Q: A phenylalanine on one of the target's helices lies against several nanobody side chains. The target is a cyanobacterial gamma-glutamylcyclotransferase AIG2-like domain-containing protein.

Target sequence: MKYIKVFVYGTLKPGEVNYQFYCAEYVVHFFPAVAKGVLYKLPIGYPAMTKGDSNVHGFVLLFKNPLVLSELDKLEDYHPKRSPEKNEYQRQIINTFSSDGKYLGKAWSYLMSQERVELLGSQILPGGLWKP

Starting nanobody: QVQLQESGGGLVQAGGSLRLSCAASRSNIAIPQVNWYRQPPGMQRELVATIILLGTTTYADSVKGRFTISRDRARNTVYLQMNSLKPEDTGVYYCNAITTNRGGLLIYSYWGQGTQVTVSS

Structure prediction before any mutation:
């Protein structure tokens, strides 16, 4: 069976509020993972990952039902046919790794542009881990 | 913000059926949970049914097997099909939508104005 894989690093992580509303009833499995990028805390409090070469800690969530992505897109303000600069986050495929560097495969994730995190005045989280 | 419009209430004989509708004003906002509540005469509001995101449902024991909650995502509408109605099902039925912000720091609860259901013996 083919699964939809989503790397989450913020409010969609197991134990966080949006996990309960969007993920818990539909996730079939999850595991800890690391992605390459830079993690920021936005002024409004929730996180954004940009492209980069630091470690961002999170989880890969597995789903059988692809409609979960359409609901996550609404939450993340990603519209595939809208100009990318009008989206708050962009959904894209990234590579995921274990904590010791083993490649764990590709997953969808929601990233913010470097330009946007800078425009918003966001703060780097140098440990790559967001806690609310 | 989300505005909810209930419809489909009315007077019906015991054993009959009604279908309630709850239309949400905005289709571009994620609404991960919708509940139906009812308020019997002189009593507090009670939870009747819940539908979560893609169609997972739960029901109060008093309505299991008789009521079905469903969601038409294209029309942004949630339904409550009520079969085998009893006089004790009489009350005002309210639609309730739960949303969150992207940050998960705030949970919002929106209510409709309610629709009256009266089941005569």
């Amino acid at each position: 069976m083919k699964y939809i894989k989503v790397f989450v690093y913020g409010t969609l992580k197991p134990g966080e509020v949006n996990y309960q509303f969007y993920c818990a009833e539909y996730v079939v499995h999850f595991f800890p993972a690391v992605a390459k990028g830079v993690l920021y805390k936005l002024p409004i409090g929730y996180p954004a990952m940009t492209k980069g070469d630091s470690n961002v800690h999170g989880f890969v969530l597995l789903f059988k039902n692809p409609l979960v992505l359409s609901e996550l897109d609404k939450l993340e303000d990603y519209h595939p046919k809208r100009s990318p600069e009008k989206n708050e986050y962009q959904r894209q495929i990234i590579n995921t790794f274990s904590s010791d560097g083993k490649y764990l495969g590709k997953a969808w994730s929601y990233l913010m542009s470097q330009e946007r995190v800078e425009l918003l005045g966001s703060q780097i989280l140098p440990g790559g881990l967001w806690k609310p | 913000q989300v505005q909810l419009q209930e419809s489909g209430g009315g007077l019906v004989q015991a054993g009959g059926s009604l279908r309630l509708s709850c239309a949400a004003s905005r289709s571009n906002i994620a609404i991960p949970q919708v509940n139906w509540y009812r308020q019997p005469p002189g009593m507090q509001r009670e939870l009747v049914a819940t539908i979560i995101l893609l169609g997972t449902t739960t029901y109060a024991d008093s309505v299991k097997g008789r009521f079905t909650i469903s969601r038409d995502r294209a029309r942004n509408t949630v339904y409550l099909q009520m079969n085998s109605l009893k006089p004790e099902d009489t009350g005002v039925y309210y639609c309730n939508a739960i949303t969150t912000n992207r940050g998960g720091l705030l949970i919002y609860s929106y209510w409709g104005q309610g629709t009256q259901v009266t089941v005569s013996s």

What is the evidence here?

A: Structures and binding outcomes are all computed, with nothing measured experimentally. That phenylalanine is Phe21, numbering sequentially along each chain. Each round mutates the incumbent, the best nanobody so far, and is compared with it.

Q: In CDR3, Arg102 contacts target Thr11, Asn18, Tyr46, Leu75 and Tyr89 and forms salt bridges with Glu76 and Glu88. Should I expect arginine 102 to lysine to change binding?

A: No, predicted binding holds, and the incumbent stays. Lysine keeps only Tyr46 contact and a backbone hydrogen bond to Asn18, so a long, positive side chain may suffice.

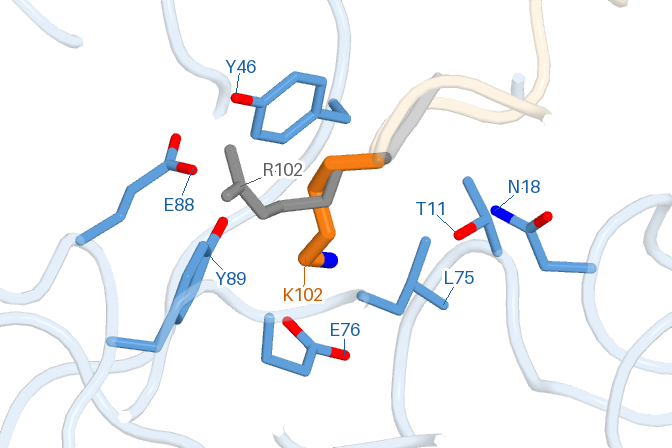
Arginine 102 to lysine near target Tyr46 and Glu88, with old side chain gray, new orange and target blue. These views use one predicted model apiece and draw its polar contacts as dashes; only those that persist from model to model count as bonds in the text.

Q: Ala30 in CDR1 rests against target Tyr22. Is the alanine 30 to proline variant worse?

A: Yes, it is predicted to be worse, with no reliable placement. Proline may constrain the loop unfavorably.

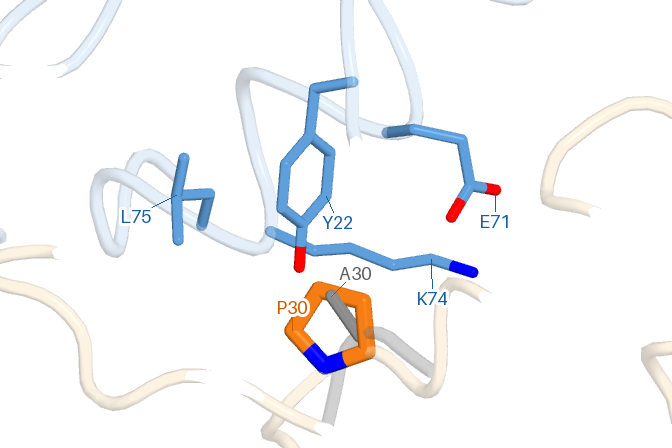
Alanine 30 to proline near target Tyr22.

Q: Ile98 and Thr100 in CDR3 touch target Phe21, and Thr100 hydrogen-bonds to Asn18. What do isoleucine 98 to glutamine and threonine 100 to leucine do to affinity?

A: They lower it sharply in the prediction, leaving the pose uncertain. Losing either a nonpolar contact or a hydroxyl could be responsible.

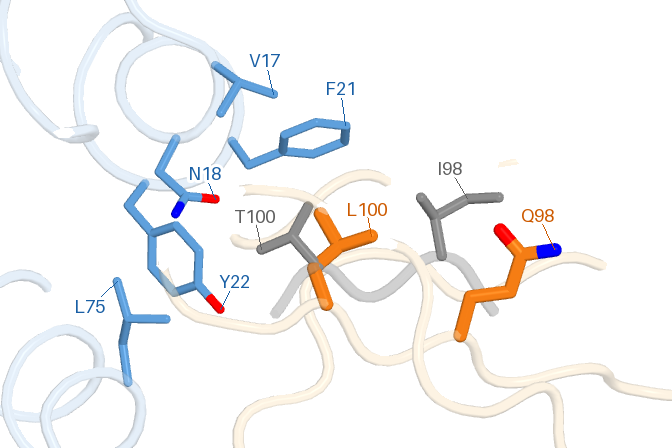
Isoleucine 98 to glutamine and threonine 100 to leucine near target Phe21.

Q: Neighboring Asn101 also bonds to target Asn18, through its backbone. Should I expect threonine 100 to serine with asparagine 101 to aspartate to change binding?

A: Yes, much for the worse, with no dependable pose predicted. Serine lacks a methyl group that may suit Phe21, but the mutations cannot be separated.

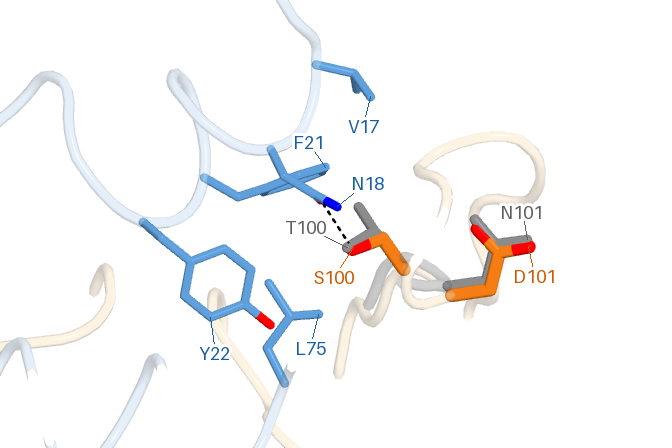
Threonine 100 to serine and asparagine 101 to aspartate near target Asn18.

Q: The backbone of Ile52 in CDR2 bonds to target Tyr26. Is isoleucine 52 to valine, with arginine 102 to isoleucine at the salt bridges, worse?

A: Yes, it is computed to be far worse, and its placement is unclear. Isoleucine may be too short and nonpolar for that acidic patch.

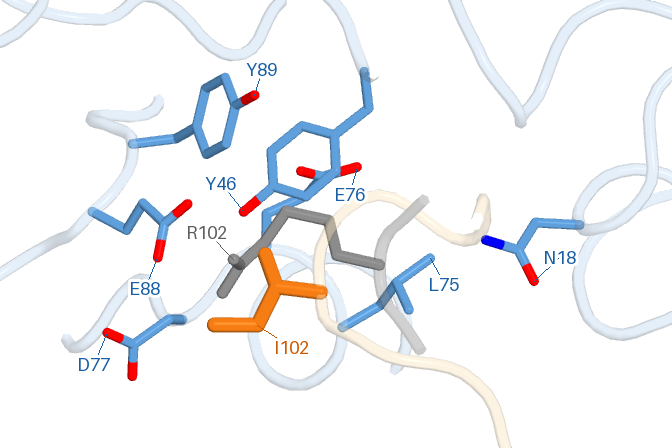
Arginine 102 to isoleucine near target Glu76 and Glu88.

Q: What does pairing threonine 100 to serine with arginine 102 to isoleucine do, given that both originals bond to target Asn18?

A: It greatly lowers predicted affinity, with no trustworthy pose. Either mutation might unsettle CDR3.

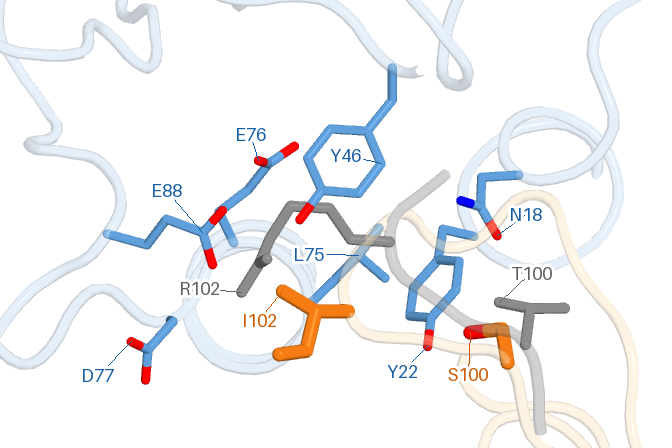
Threonine 100 to serine and arginine 102 to isoleucine, overlaid on the earlier pose near target Asn18.

Q: Leu54 in CDR2 lies against target Tyr26, Leu67 and Val68, while Gly104 in CDR3 grazes Thr11, Val17 and Asn18. Should I expect leucine 54 to phenylalanine with glycine 104 to proline to change binding?

A: Yes, for the worse, and the predicted pose is doubtful. Extra bulk or a stiffer loop could explain it.

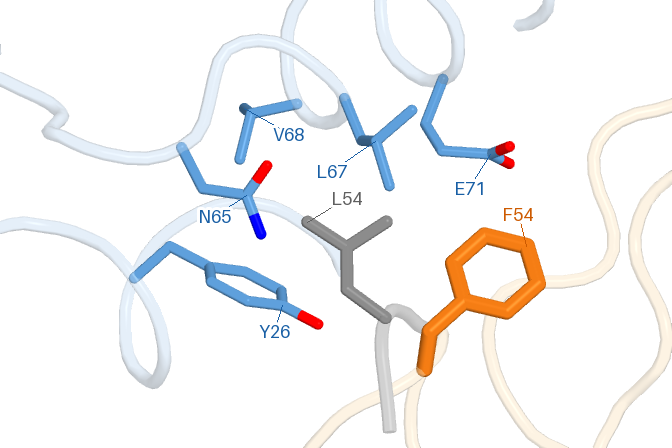
Leucine 54 to phenylalanine near target Tyr26, Leu67 and Val68.

Q: Gly103 brushes target Thr11, Asn18 and Tyr46. Is glycine 103 to asparagine, with threonine 100 to proline beside Phe21, worse?

A: Yes, far worse in the prediction, with no convincing placement. Both restrict the backbone, possibly distorting CDR3.

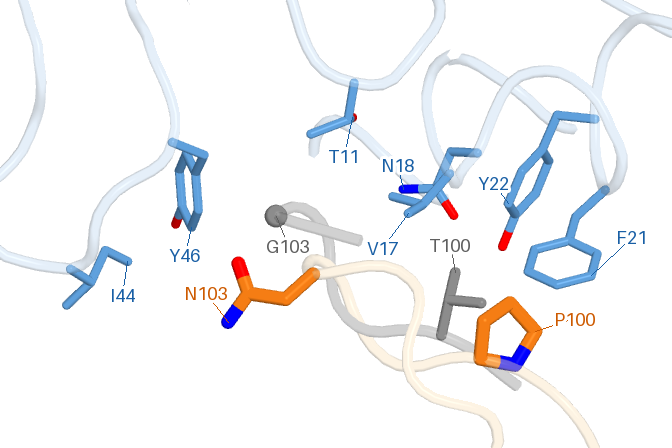
Threonine 100 to proline and glycine 103 to asparagine near target Asn18 and Phe21.

Q: Ile107 in CDR3 touches target Phe21. What does isoleucine 107 to valine do alongside arginine 102 to phenylalanine at the acidic patch?

A: Predicted affinity falls steeply, and the pose is unresolved. Lost charge or reduced coverage of Phe21 may contribute.

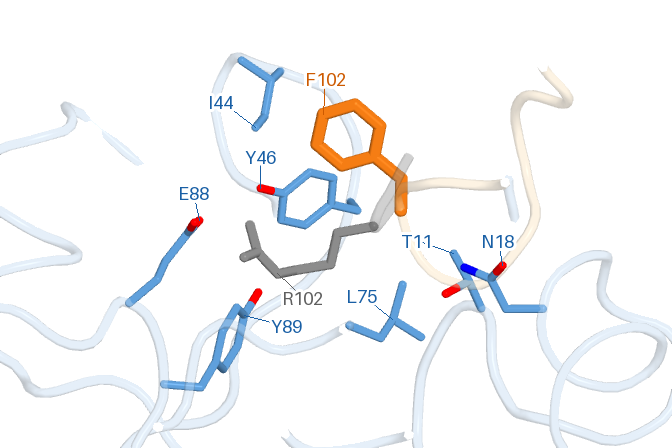
Arginine 102 to phenylalanine, overlaid on the earlier pose near target Tyr46 and Glu88.

Q: Neither Asn28 in CDR1 nor Leu106 in CDR3 steadily touches the target. Should I expect asparagine 28 to tyrosine with leucine 106 to asparagine to change binding?

A: Yes, predicted binding is much better, making this the incumbent. Tyr28 lies against target Lys74 and His79 and hydrogen-bonds to Tyr78's backbone. Asn106 makes no steady contact, and Ile52 loses its bond to Tyr26. The ring's reach is a plausible cause, though not isolated.

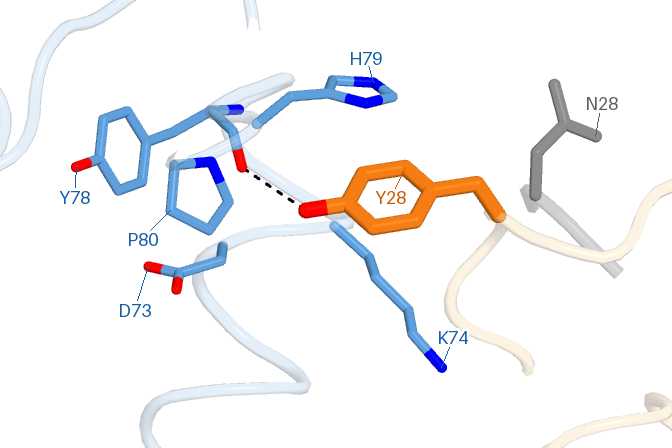
Asparagine 28 to tyrosine near target Lys74, Tyr78 and His79.

Q: Thr56 in CDR2 now lacks steady contact, while Asn101's backbone holds target Asn18. Is threonine 56 to arginine with asparagine 101 to aspartate worse?

A: No, it is predicted to be better, and both carry forward. Arg56 forms a salt bridge with target Glu25, and Asp101 keeps the backbone bond. Charge pairing may help, but the credit cannot be divided.

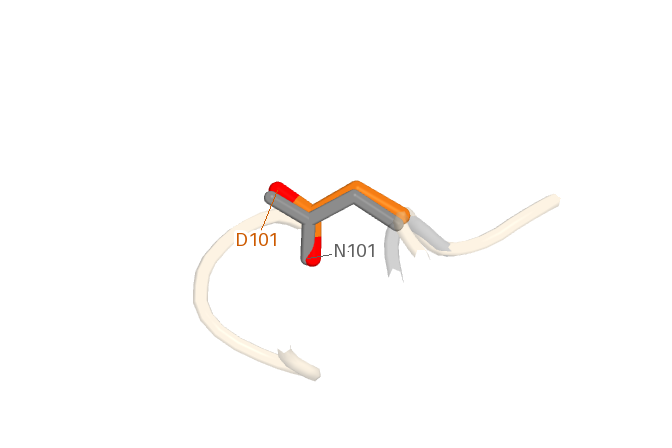
Asparagine 101 to aspartate, with no target residue close enough to draw.

Q: Tyr28 contacts target Lys74, Tyr78 and His79, while Gln33 in CDR1 has no steady partner. What do tyrosine 28 to asparagine and glutamine 33 to alanine do?

A: They sharply lower predicted affinity. Asn28 only skims Lys74 and His79, and Ala33 gains no partner, suggesting that the ring matters.

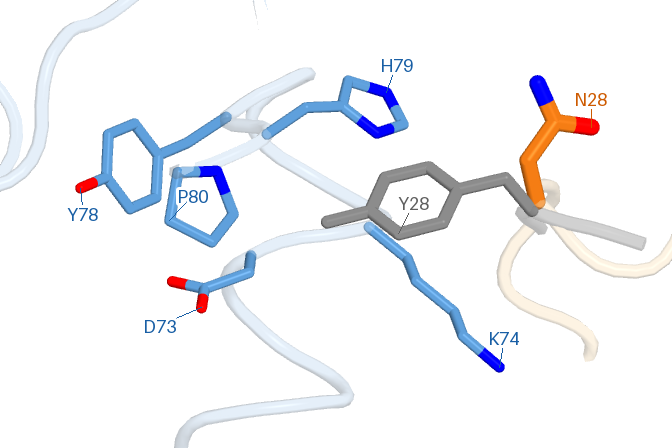
Tyrosine 28 to asparagine near target Lys74 and His79.

Q: Leu54 touches target Tyr26, Asn65, Leu67 and Val68, with a backbone bond to Tyr26. Should I expect leucine 54 to aspartate to change binding?

A: Yes, it is predicted to be much worse. Asp54 keeps only Tyr26 contact, although Ala30 gains target Lys74 and Leu75. A charge probably suits this largely nonpolar patch poorly.

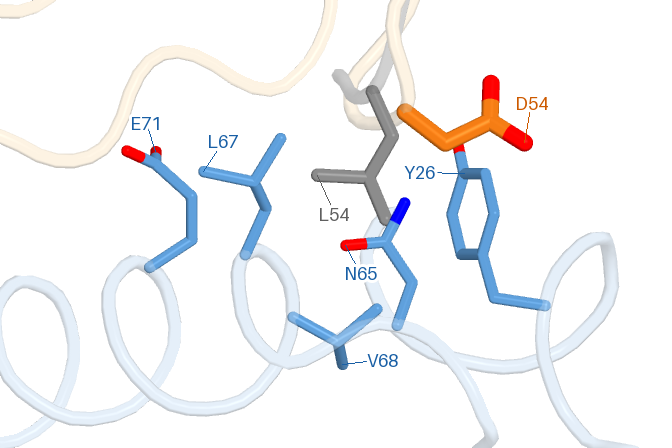
Leucine 54 to aspartate near target Tyr26, Leu67 and Val68.

Q: At that same patch, is leucine 54 to tyrosine worse?

A: Yes, far worse by prediction. Tyr54 adds contacts with target Tyr22, Glu25 and Glu71, but Leu53 loses Tyr26 and Arg102 loses hydrogen bonds to Tyr46 and Leu75. The larger ring may shift the whole nanobody.

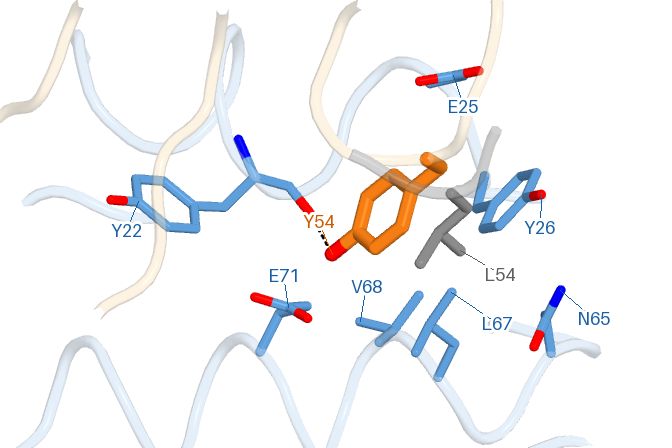
Leucine 54 to tyrosine near target Tyr22, Glu25 and Tyr26.

Q: Ile52 now rests against target Glu25 and Tyr26. What does isoleucine 52 to phenylalanine do?

A: It raises predicted affinity and joins the incumbent. Phe52 merely grazes Tyr26, Leu54 loses its backbone bond, and Thr100 gains a hydrogen bond to target Tyr22. These contacts do not clearly explain the gain.

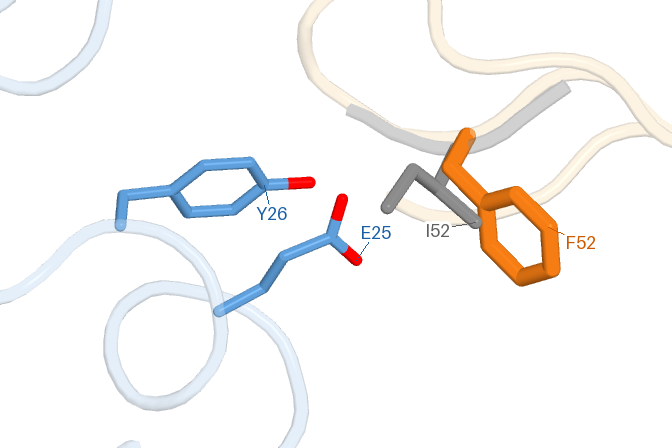
Isoleucine 52 to phenylalanine near target Glu25 and Tyr26.

Q: Tyr28 holds target Lys74, Tyr78 and His79, and Arg56 pairs with Glu25. Should I expect tyrosine 28 to asparagine with arginine 56 to threonine to change binding?

A: Yes, predicted binding is far weaker. Asn28 just brushes Lys74 and Thr56 just brushes Tyr26, so both lost anchors may count.

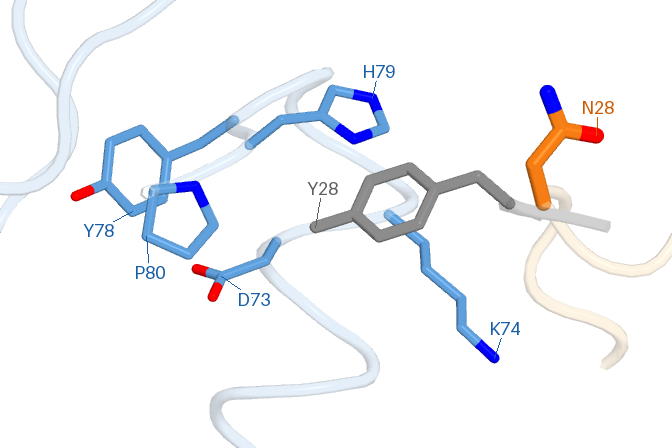
Tyrosine 28 to asparagine near target Lys74 and Tyr78.

Q: Leu53 in CDR2 sits against target Tyr22, Tyr26 and Glu71, and Asp101's backbone bonds to Asn18. Is leucine 53 to phenylalanine with aspartate 101 to asparagine worse?

A: Yes, it is computed to be far worse. Phe53 adds target Leu72 and a backbone bond to Tyr26, while Asn101 keeps its bond. The contacts leave the loss unexplained.

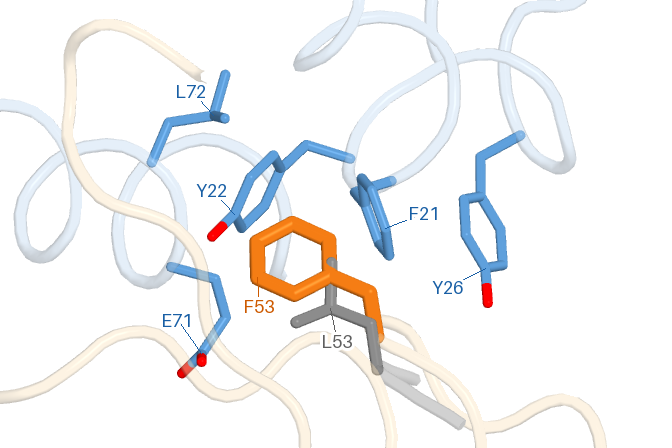
Leucine 53 to phenylalanine near target Tyr22, Tyr26 and Leu72.

Q: Ile31 in CDR1 grazes target Glu71, and Leu54 still covers the Leu67 patch. What do isoleucine 31 to methionine and leucine 54 to tyrosine do?

A: They greatly lower predicted affinity. Met31 has no steady contact. Tyr54 again reaches target Tyr22 and Glu25, while Leu53 loses Tyr26 and Arg56 loses its close fit against Glu25, suggesting crowding.

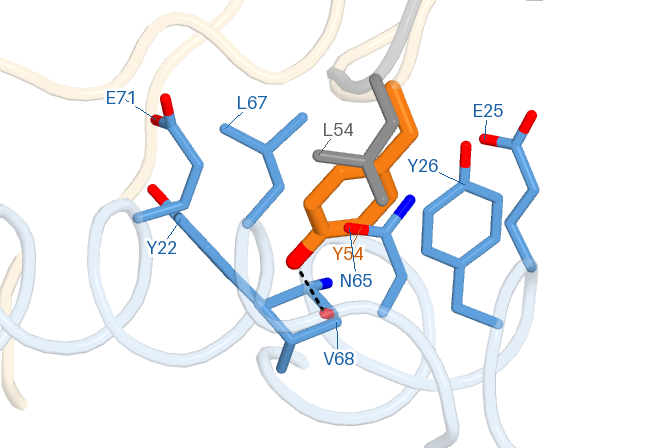
Leucine 54 to tyrosine near target Tyr22, Glu25 and Leu67.

Q: Which design is best overall?

A: The incumbent carrying Tyr28, Phe52, Arg56, Asp101 and Asn106. It is predicted to bind far better than the start, with a confidently modelled interface.

Final nanobody: QVQLQESGGGLVQAGGSLRLSCAASRSYIAIPQVNWYRQPPGMQRELVATIFLLGRTTYADSVKGRFTISRDRARNTVYLQMNSLKPEDTGVYYCNAITTDRGGLNIYSYWGQGTQVTVSS

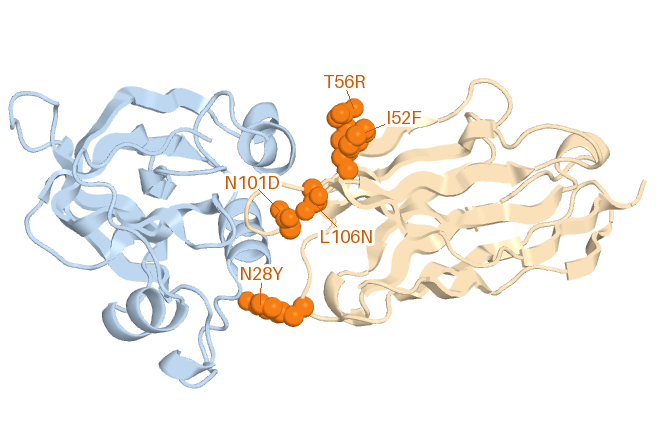
The final complex, target pale blue and nanobody pale orange, with side chains that differ from the start as orange spheres.

Q: What does this target want from a binder?

A: The predictions favor nonpolar contact from nanobody Ala30, Pro32 and Ile107 around target Phe21 and Tyr22, with Thr100 bonding to Asn18 and Tyr22. They favor leucines at 53 and 54 against Tyr26 and its neighbors, phenylalanine at 52, and tyrosine at 28 reaching Lys74, Tyr78 and His79. Positive side chains meet the target's acids: Arg56 at Glu25, framework Arg73 at Glu71, and Arg102 at Glu88, though lysine is tolerated at 102.

They disfavor proline at 30 and aspartate or tyrosine at 54. From paired mutations only, they also argue against replacing Thr100, stiffening CDR3 or making 102 nonpolar. Extra contacts alone do not ensure better predicted binding.